Side-chain replacements in a nanobody against a myxococcal redoxin

The target was a redoxin family protein from Myxococcota, possibly a single domain of it. Its site combined loops bearing a tryptophan and acidic residues with helices carrying both nonpolar and charged side chains.

Target sequence: MDRLSTLGVRAWSRWLLALTCGGAAACSDGGGAKDAPARSRVDAVQAEAPAAVDLSGFCETLHEPAAAPPVAMPMLRDGSPPDHRGKKRWINVWATWCKPCIEELPRLARWHQELSARSDFDLVFVAADADHDAVAAFAAAHPEVEGTLELRDAGHLDPWVQGLGLAGSAVLPVHIFVGADDRVRCLRSAGVGEADRPAIEQLLVSM

Starting nanobody, 113 residues: DVQLQASGGGSVQAGGSLRLSCVASQNSIENYVLGWYRQVPGSQRERVALIIGDVTDYAGSVEGRFTISRDNAKNSIYLQMNNLKPEDSAVYYCRALSRNEYWGQGTQVTVSS

A model of the two together, with the target as the first chain:
């Protein structure tokens, strides 16, 4: 940090003199005597990390680790969720009547497959429908949501996600990012598109 | 909110056909789980058919005889009922479901022997 800062700035002693004569003290700096830039040595030693992404623009609620609430899954139709303890989770709350939820399903499935090489996480679907027969009919035709969990009571959605830090009523889809410690780092009450993938990668890697 | 207006019921001989229509207003049907239900007096309302995007589901008693469809441009859903039987006689209601449930006023279907 300190080393690299000196590099943008040139030797002060020379800038005023390069202007007037063929001699002198050139004249500037910041870029002067640079050994291999510290950045390039860091690059040679460390795997390339993606550029930092502004998670506050992606997450509607972003929790610091010390303040992150437990995910506290609500009552489900079938009682027992799969064992996810010790694993990061990307929870997608959806409904059969939610067009943006359905439109993104193939993208979520593709990203789950691709991002699993970089982070060990589960993609978990939770249907918020009041009509369980609608969920069953849809899931039979759409393998992306085969095995979706279902809220036992659709009215539990808002209290649940509000307890996780969402302001107001949920707008589906709701994306919830849960660390391996079972704590919620990020909530988003909107769909995800290709432009959101860097933020999602950063969350899944760093949680 | 959506408002639903059902039509197309009537009397028909066994083996005949009817086509029910349900026209929606004040909101697009694209944002709903759509369905047809029926009720005989003194009984619970039973599901006949659902349509969710391109996915359809039918009660076993009507499968192969009834077809649910929709036309987003006309903001309408339909139930084509073929090979009708006397036990199909009921009031038929269309339903639109999202976070809330909305019902049409019903249309009577009567199938005589």
């Amino acid at each position: 940090m300190d080393r690299l800062s000196t590099l943008g700035v040139r030797a002060w002693s020379r800038w005023l003199l390069a202007l007037t004569c063929g001699g002198a003290a050139a004249c500037s700096d910041g870029g002067g005597a640079k050994d291999a830039p510290a950045r390039s040595r860091v690059d040679a030693v460390q795997a390339e990390a993606p550029a930092a992404v502004d998670l506050s623009g992606f997450c509607e609620t972003l929790h610091e680790p010390a303040a992150a609430p437990p995910v506290a899954m609500p009552m489900l139709r079938d009682g027992s969720p799969p064992d996810h303890r010790g694993k990061k989770r990307w929870i997608n709350v959806w409904a059969t009547w939610c067009k943006p939820c359905i439109e993104e399903l193939p993208r979520l499935a593709r990203w789950h497959q691709e991002l699993s090489a970089r982070s060990d996480f589960d993609l978990v679907f939770v249907a918020a429908d009041a009509d369980h027969d609608a969920v069953a009919a849809f899931a039979a035709a759409h393998p992306e949501v085969e095995g979706t969990l279902e809220l036992r009571d659709a009215g539990h959605l808002d209290p649940w996600v509000q307890g996780l830090g969402l302001a107001g009523s949920a707008v589906l889809p709701v994306h919830i990012f849960v660390g391996a410690d079972d704590r919620v780092r990020c909530l988003r009450s909107a769909g995800v598109g290709e432009a959101d993938r860097p933020a999602i990668e950063q969350l899944l890697v760093s949680m | 909110d959506v408002q639903l207006q059902a039509s197309g019921g009537g009397s028909v001989q066994a083996g005949g056909s009817l086509r029910l229509s349900c026209v929606a207003s004040q909101n697009s049907i694209e944002n709903y789980v759509l369905g047809w239900y029926r009720q005989v007096p003194g009984s619970q309302r039973e599901r006949v058919a659902l349509i969710i995007g391109d996915v359809t589901d039918y009660a076993g008693s009507v499968e192969g005889r009834f077809t649910i469809s929709r036309d987003n441009a006309k903001n309408s859903i339909y139930l084509q009922m073929n090979n009708l039987k006397p036990e199909d006689s009921a009031v038929y209601y269309c339903r639109a479901l999202s976070r809330n449930e909305y019902w049409g006023q019903g249309t009577q279907v009567t199938v005589s022997s």

Numbering runs sequentially along each chain, without an antibody scheme. All structures and binding outcomes here came from computational prediction, not measurement.

Initially, the nanobody's CDR2 lay against target T96 and the helix bearing A134, A137, F138 and A141. Binder V33 in CDR1 joined S98 and R99 in CDR3 around target W97, while binder R47 and R95 formed salt bridges with target D133 and D131, respectively. Each variant was compared with the baseline, the best design up to that point.

The first variant, L97F/S98L, altered CDR3, where L97 rested on target D131 and S98 met target W97 through packing and a backbone hydrogen bond. Predicted binding was greatly reduced. The nanobody could not be placed reliably, so there were no contacts to inspect, although two larger side chains may have crowded the loop.

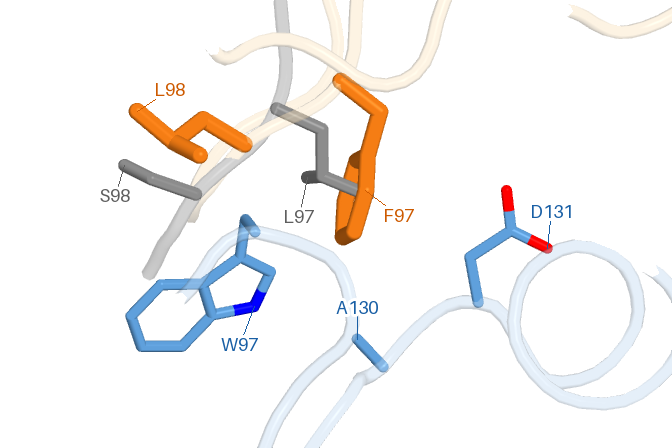
L97F/S98L near target W97, A130 and D131, with old side chains gray, new ones orange and target residues blue. These views use one predicted model apiece and draw its polar contacts as dashes; the discussion ignores those that don't recur across predictions.

G53I put a side chain on a CDR2 glycine that had no consistent target contact. This replacement was predicted to boost binding and entered the baseline. I53 packed against target I102, and neighboring binder D54 gained a hydrogen bond to target H142. The isoleucine probably helped by covering nonpolar surface that glycine could not reach.

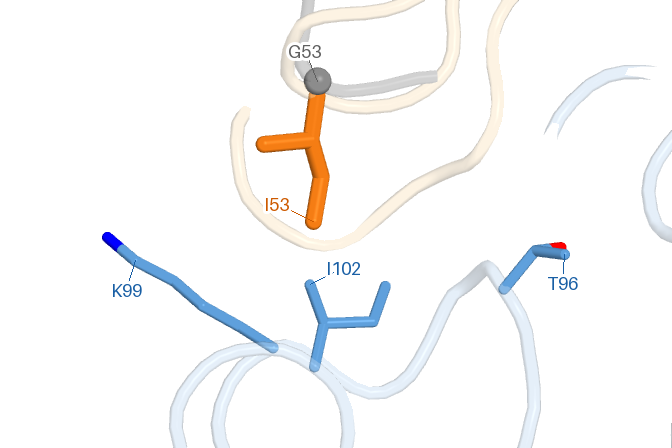
G53I beside target T96, K99 and I102.

D54L/V55N changed that hydrogen-bonding aspartate and the CDR2 valine lying on target F138 and A141. Predicted binding fell sharply, and no dependable complex emerged. A polar amide plausibly suited this nonpolar patch poorly, but its effect could not be separated from that of D54L.

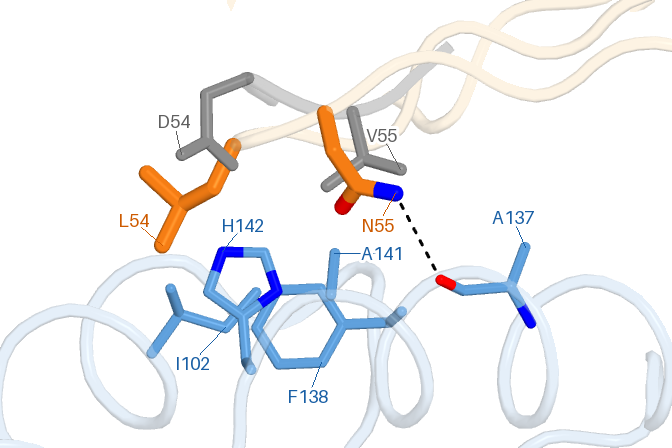
D54L/V55N with target I102, F138, A141 and H142.

In D54R/R95K, the original residues were the partner of target H142 and the CDR3 arginine paired with target D131. The variant was predicted to diminish binding substantially. K95 kept the salt bridge, but R54 found no lasting partner. Elsewhere, binder Y37 and L97 gained contacts, while binder R47 lost its salt bridge, V55 and S98 lost packing on target F138 and W97, and binder E101 approached the like-charged target D131. Such scattered changes suggested an unfavorable shift of the whole interface.

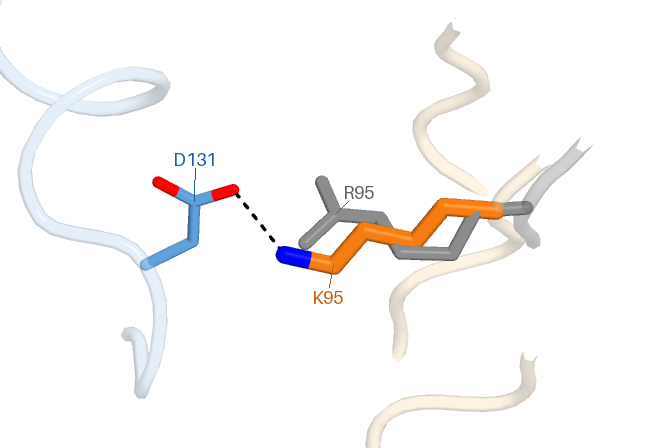
R95K next to target D131.

L50Y/R99N replaced a CDR2 leucine touching target A134 and a CDR3 arginine that lay on target W97, paired with target D158 and hydrogen-bonded to the backbone of target A170. Predicted binding was severely reduced, with no trustworthy placement of the nanobody. Asparagine lacks arginine's reach and charge, and tyrosine may have been too bulky; either could have been responsible.

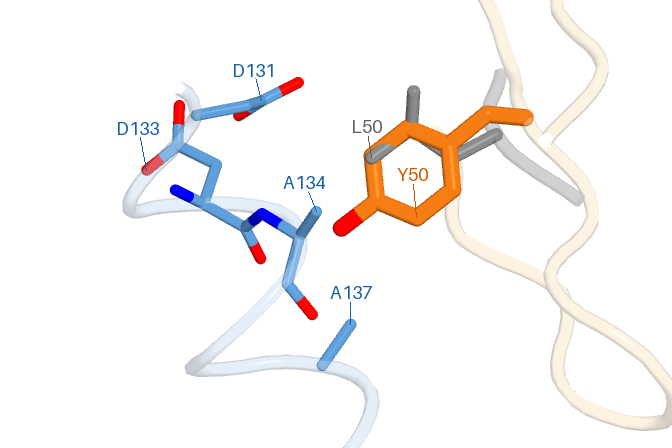
L50Y among target D131, D133, A134 and A137.

N31K/S98T involved two neighbors of target W97: N31 in CDR1, which only grazed it, and the hydrogen-bonded S98. The pair was predicted to diminish binding. Both new residues made the same contacts as the old, leaving the loss unexplained.

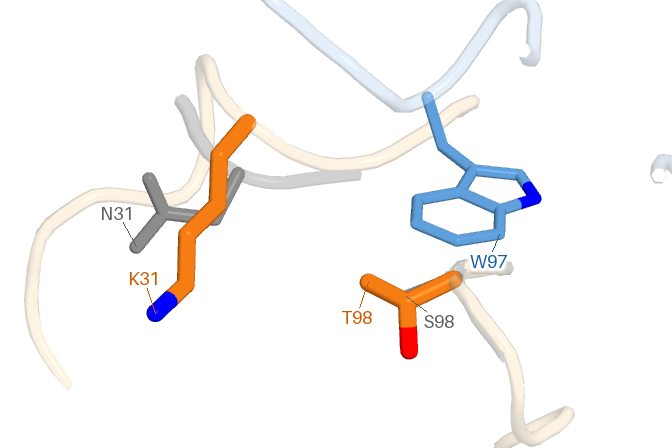
N31K/S98T around target W97.

D57F exchanged the CDR2 aspartate resting on target A137 for an aromatic residue. Predicted binding dropped steeply. F57 still touched that alanine, but binder V55 lost its packing on target F138. The ring may have displaced the neighboring part of CDR2, so added hydrophobicity came at the cost of an existing fit.

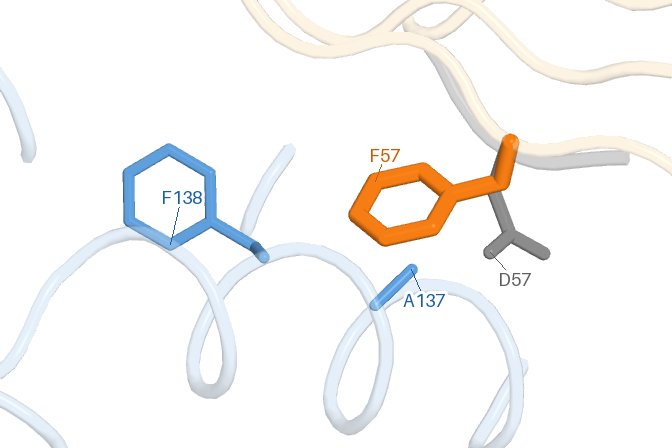
D57F alongside target A137 and F138.

L97V shortened the CDR3 leucine that contacted target D131. Predicted binding was essentially unchanged, and the baseline kept leucine. V97 merely brushed target W97, while binder I53 gained contact with target K99, perhaps offsetting the lost packing.

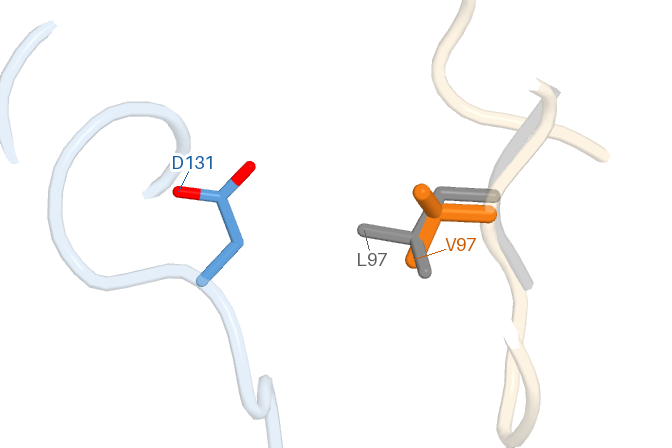
L97V near target D131.

L50N/D54N placed asparagines at the CDR2 positions that met target A134 and H142. The result was a large reduction in predicted binding. No reliable binding geometry was obtained. Losing leucine's nonpolar cover over the target alanine was a plausible cause, though this pair alone could not establish it.

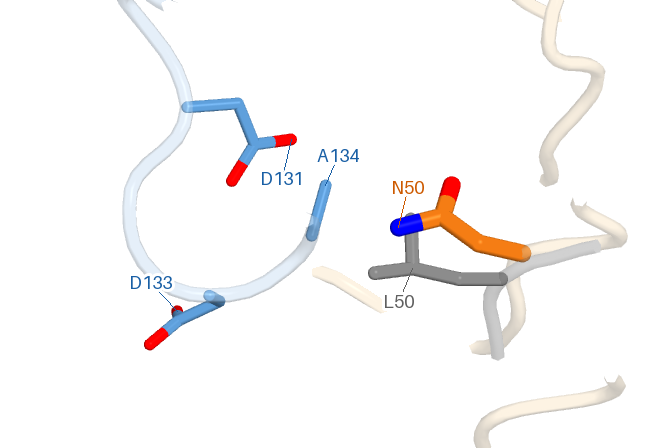
L50N with target D131, D133 and A134.

I53F/S98L enlarged the binder residues lying against target I102 and W97. Predicted binding was reduced. F53 reached both K99 and I102 of the target, and L98 preserved the serine's contacts. Binder V55 gained target A137, but binder V33 traded target T96 for A134, and the hydrogen bond to target H142 disappeared. The extra bulk apparently rearranged the packing without improving it.

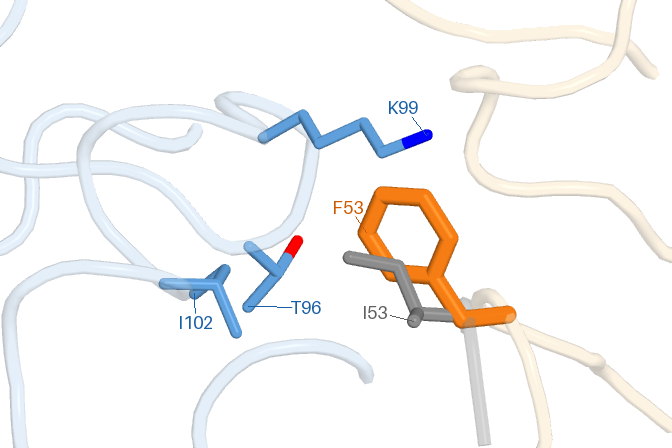
I53F beside target T96, K99 and I102.

V55L/L97E changed the valine on target F138 and A141 together with the leucine on target D131. Predicted binding improved, and both replacements were carried forward. L55 packed against target F138. E97 contacted target W97 and A130 and hydrogen-bonded to the backbone of A130 and D131, which may have compensated for placing its charge near target D129 and D131. Binder Y37 gained a hydrogen bond to target D131 and binder R95 packed against it, while binder R47 lost its salt bridge. Neither replacement could be credited alone.

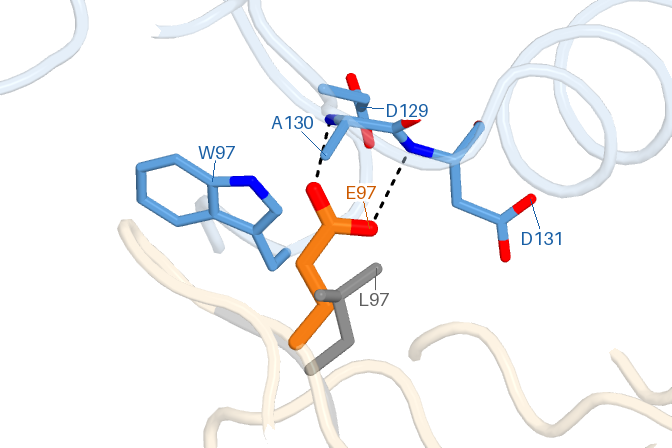
L97E among target W97, D129, A130 and D131.

L55V/S98V restored valine where leucine met target F138 and replaced the serine bonded to target W97. This combination was predicted to diminish binding markedly. Both valines made only glancing contacts, and the backbone hydrogen bond was gone. Since valine had served at position 55 in earlier baselines, S98V was a reasonable suspect, although the surroundings had changed since then.

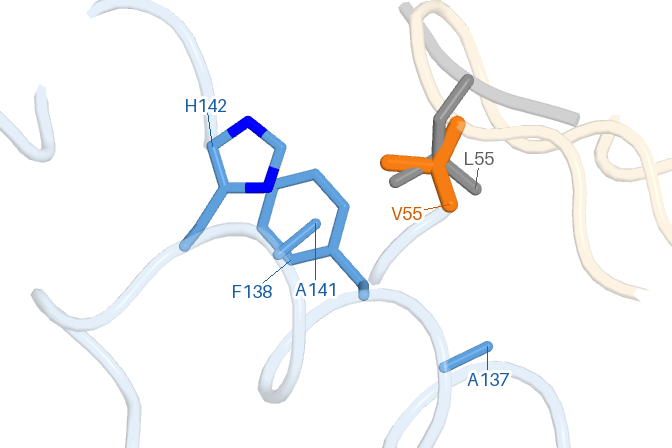
L55V facing target A137, F138, A141 and H142.

D54E/R95N lengthened the aspartate bonded to target H142 and shortened the arginine that packed and paired with target D131. Predicted binding was much reduced. Neither new residue held a consistent contact, although binder L55 picked up target A141. Asparagine was probably too short to engage target D131 from position 95.

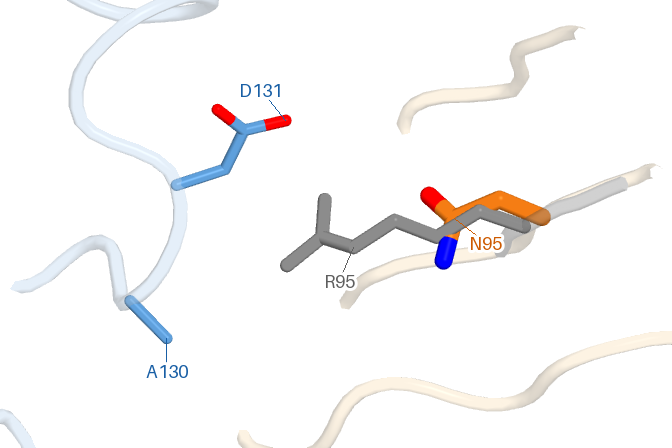
R95N near target A130 and D131.

D54N, on its own, removed the charge from the binder's partner for target H142. It left predicted binding about the same, and aspartate stayed in the baseline. N54 had no stable contact, and binder L55 again reached target A141. The hydrogen bond therefore looked dispensable, which pointed toward the accompanying replacements in the earlier pairs involving D54, especially L50N.

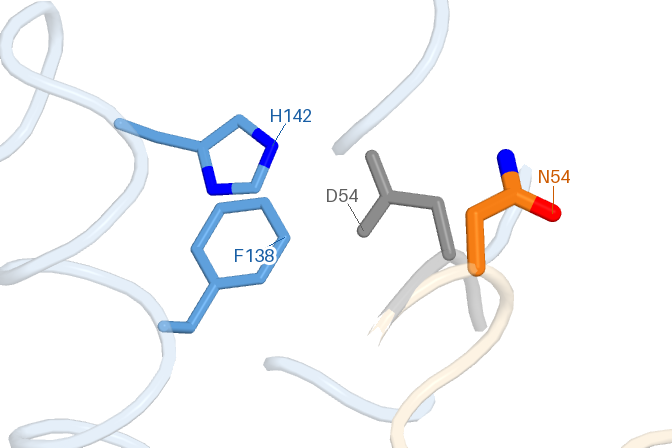
D54N with target F138 and H142.

R95Y/E97L removed two CDR3 charges: the arginine paired with target D131 and the glutamate bonded to the target backbone at A130 and D131. Together they were predicted to boost binding, giving a new baseline. Y95 packed against target D131 and hydrogen-bonded to it, while L97 touched target W97 and D131. Binder L55 gained target A141, and binder E101 settled on target A130, close to the charge of D131. Tyrosine seemingly stood in for the salt bridge while leucine eased repulsion from the acidic loop, but their contributions were not separated.

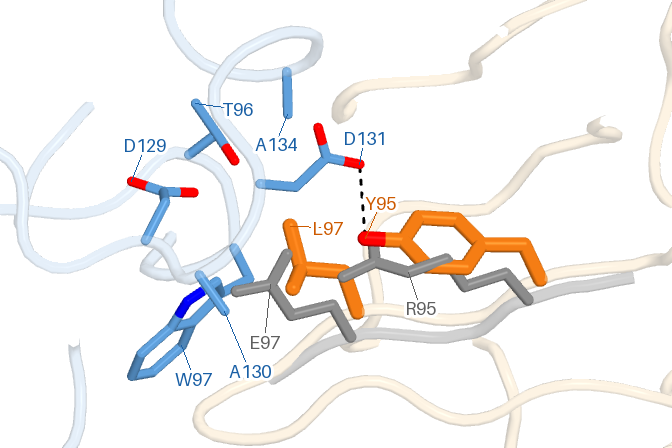
R95Y/E97L among target W97, D129, A130 and D131.

L55K/E101V replaced the leucine covering target F138 and A141 and the CDR3 glutamate on target A130. A steep fall in predicted binding followed. K55 only skimmed target H142, V101 scarcely reached target A130, and binder Y37 and L50 lost their respective hydrogen bond and packing with target D133. Lost packing probably outweighed any relief from removing a negative charge near target D131.

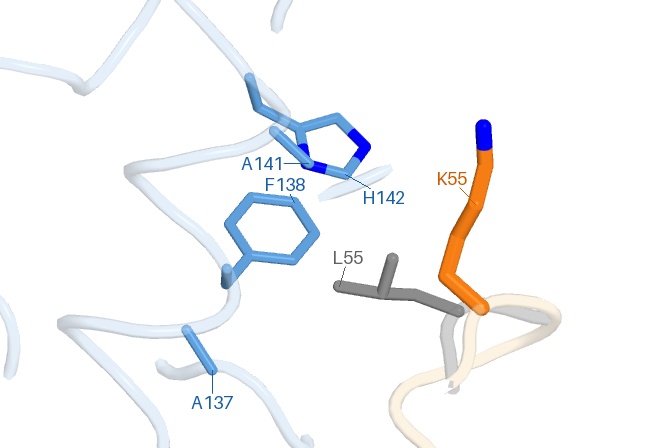
L55K beside target A137, F138, A141 and H142.

L55H/S98E changed the same leucine and the serine whose backbone bonded to target W97. Predicted binding was strongly reduced. E98 kept that bond and packed on the tryptophan, whereas H55 retained target A141 but lost F138. Binder Y37 and L50 again lost their contacts with target D133. The pattern suggested poorer seating on the helix, without excluding a cost from the glutamate.

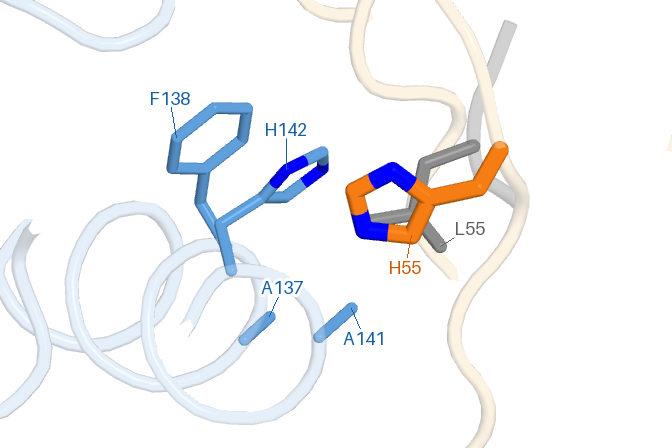
L55H alongside target A137, F138, A141 and H142.

E30S/I52L altered a CDR1 residue with a backbone hydrogen bond to target K99 and the CDR2 isoleucine nestled among target T96, A134 and F138. These replacements were predicted to diminish binding greatly, and the complex could not be modelled with confidence. Isoleucine's particular shape may have mattered there, but E30S could also have contributed.

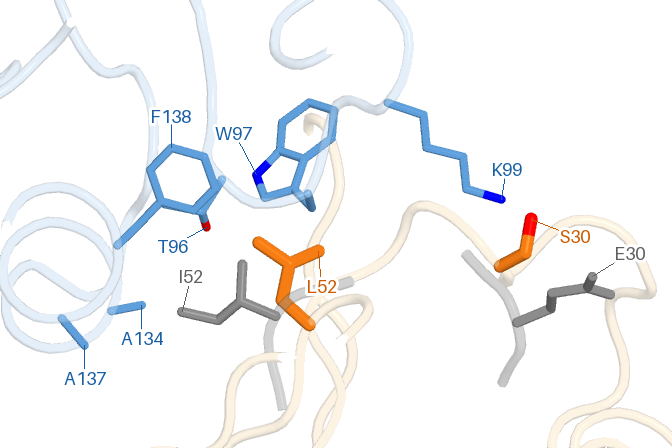
E30S/I52L with target T96, K99, A134 and F138.

The best design overall carried G53I/V55L/R95Y, with position 97 back at its original leucine. Its predicted binding was greatly improved over the start, and its interface was modelled confidently.

Final sequence: DVQLQASGGGSVQAGGSLRLSCVASQNSIENYVLGWYRQVPGSQRERVALIIIDLTDYAGSVEGRFTISRDNAKNSIYLQMNNLKPEDSAVYYCYALSRNEYWGQGTQVTVSS

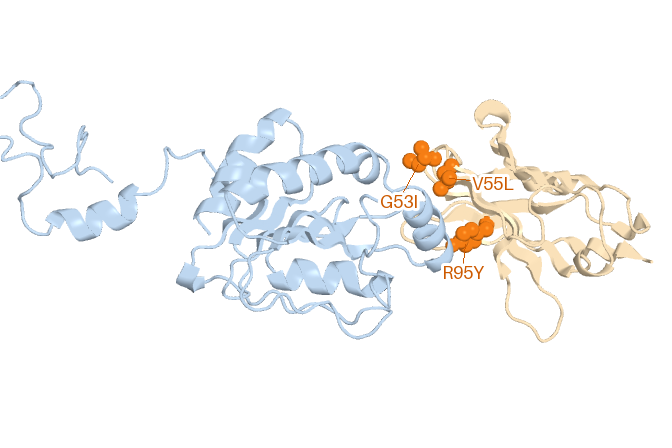
The final complex, with the target pale blue, the binder pale orange and the G53I/V55L/R95Y side chains as orange spheres.

For this target, the predictions favored a closely fitting aliphatic CDR2: L50 on target D133 and A134, I52 among target T96, A134 and F138, I53 on target K99 and I102, and L55 on target F138 and A141. At the acidic loop, they favored Y95 and framework Y37 as hydrogen-bond partners for target D131, with nonpolar L97 alongside. Around target W97, the preferred design kept binder V33, a small serine at 98 and the long, positive R99, which also reached target D158. The hydrogen bond from binder D54 appeared optional.

The predictions disfavored phenylalanine at binder position 57. They also disfavored variants with polar or charged residues at 55, tyrosine or asparagine at 50, leucine at 52, phenylalanine at 53, lysine or asparagine at 95, larger residues at 98, or asparagine at 99, although each of those cautions rested on paired replacements.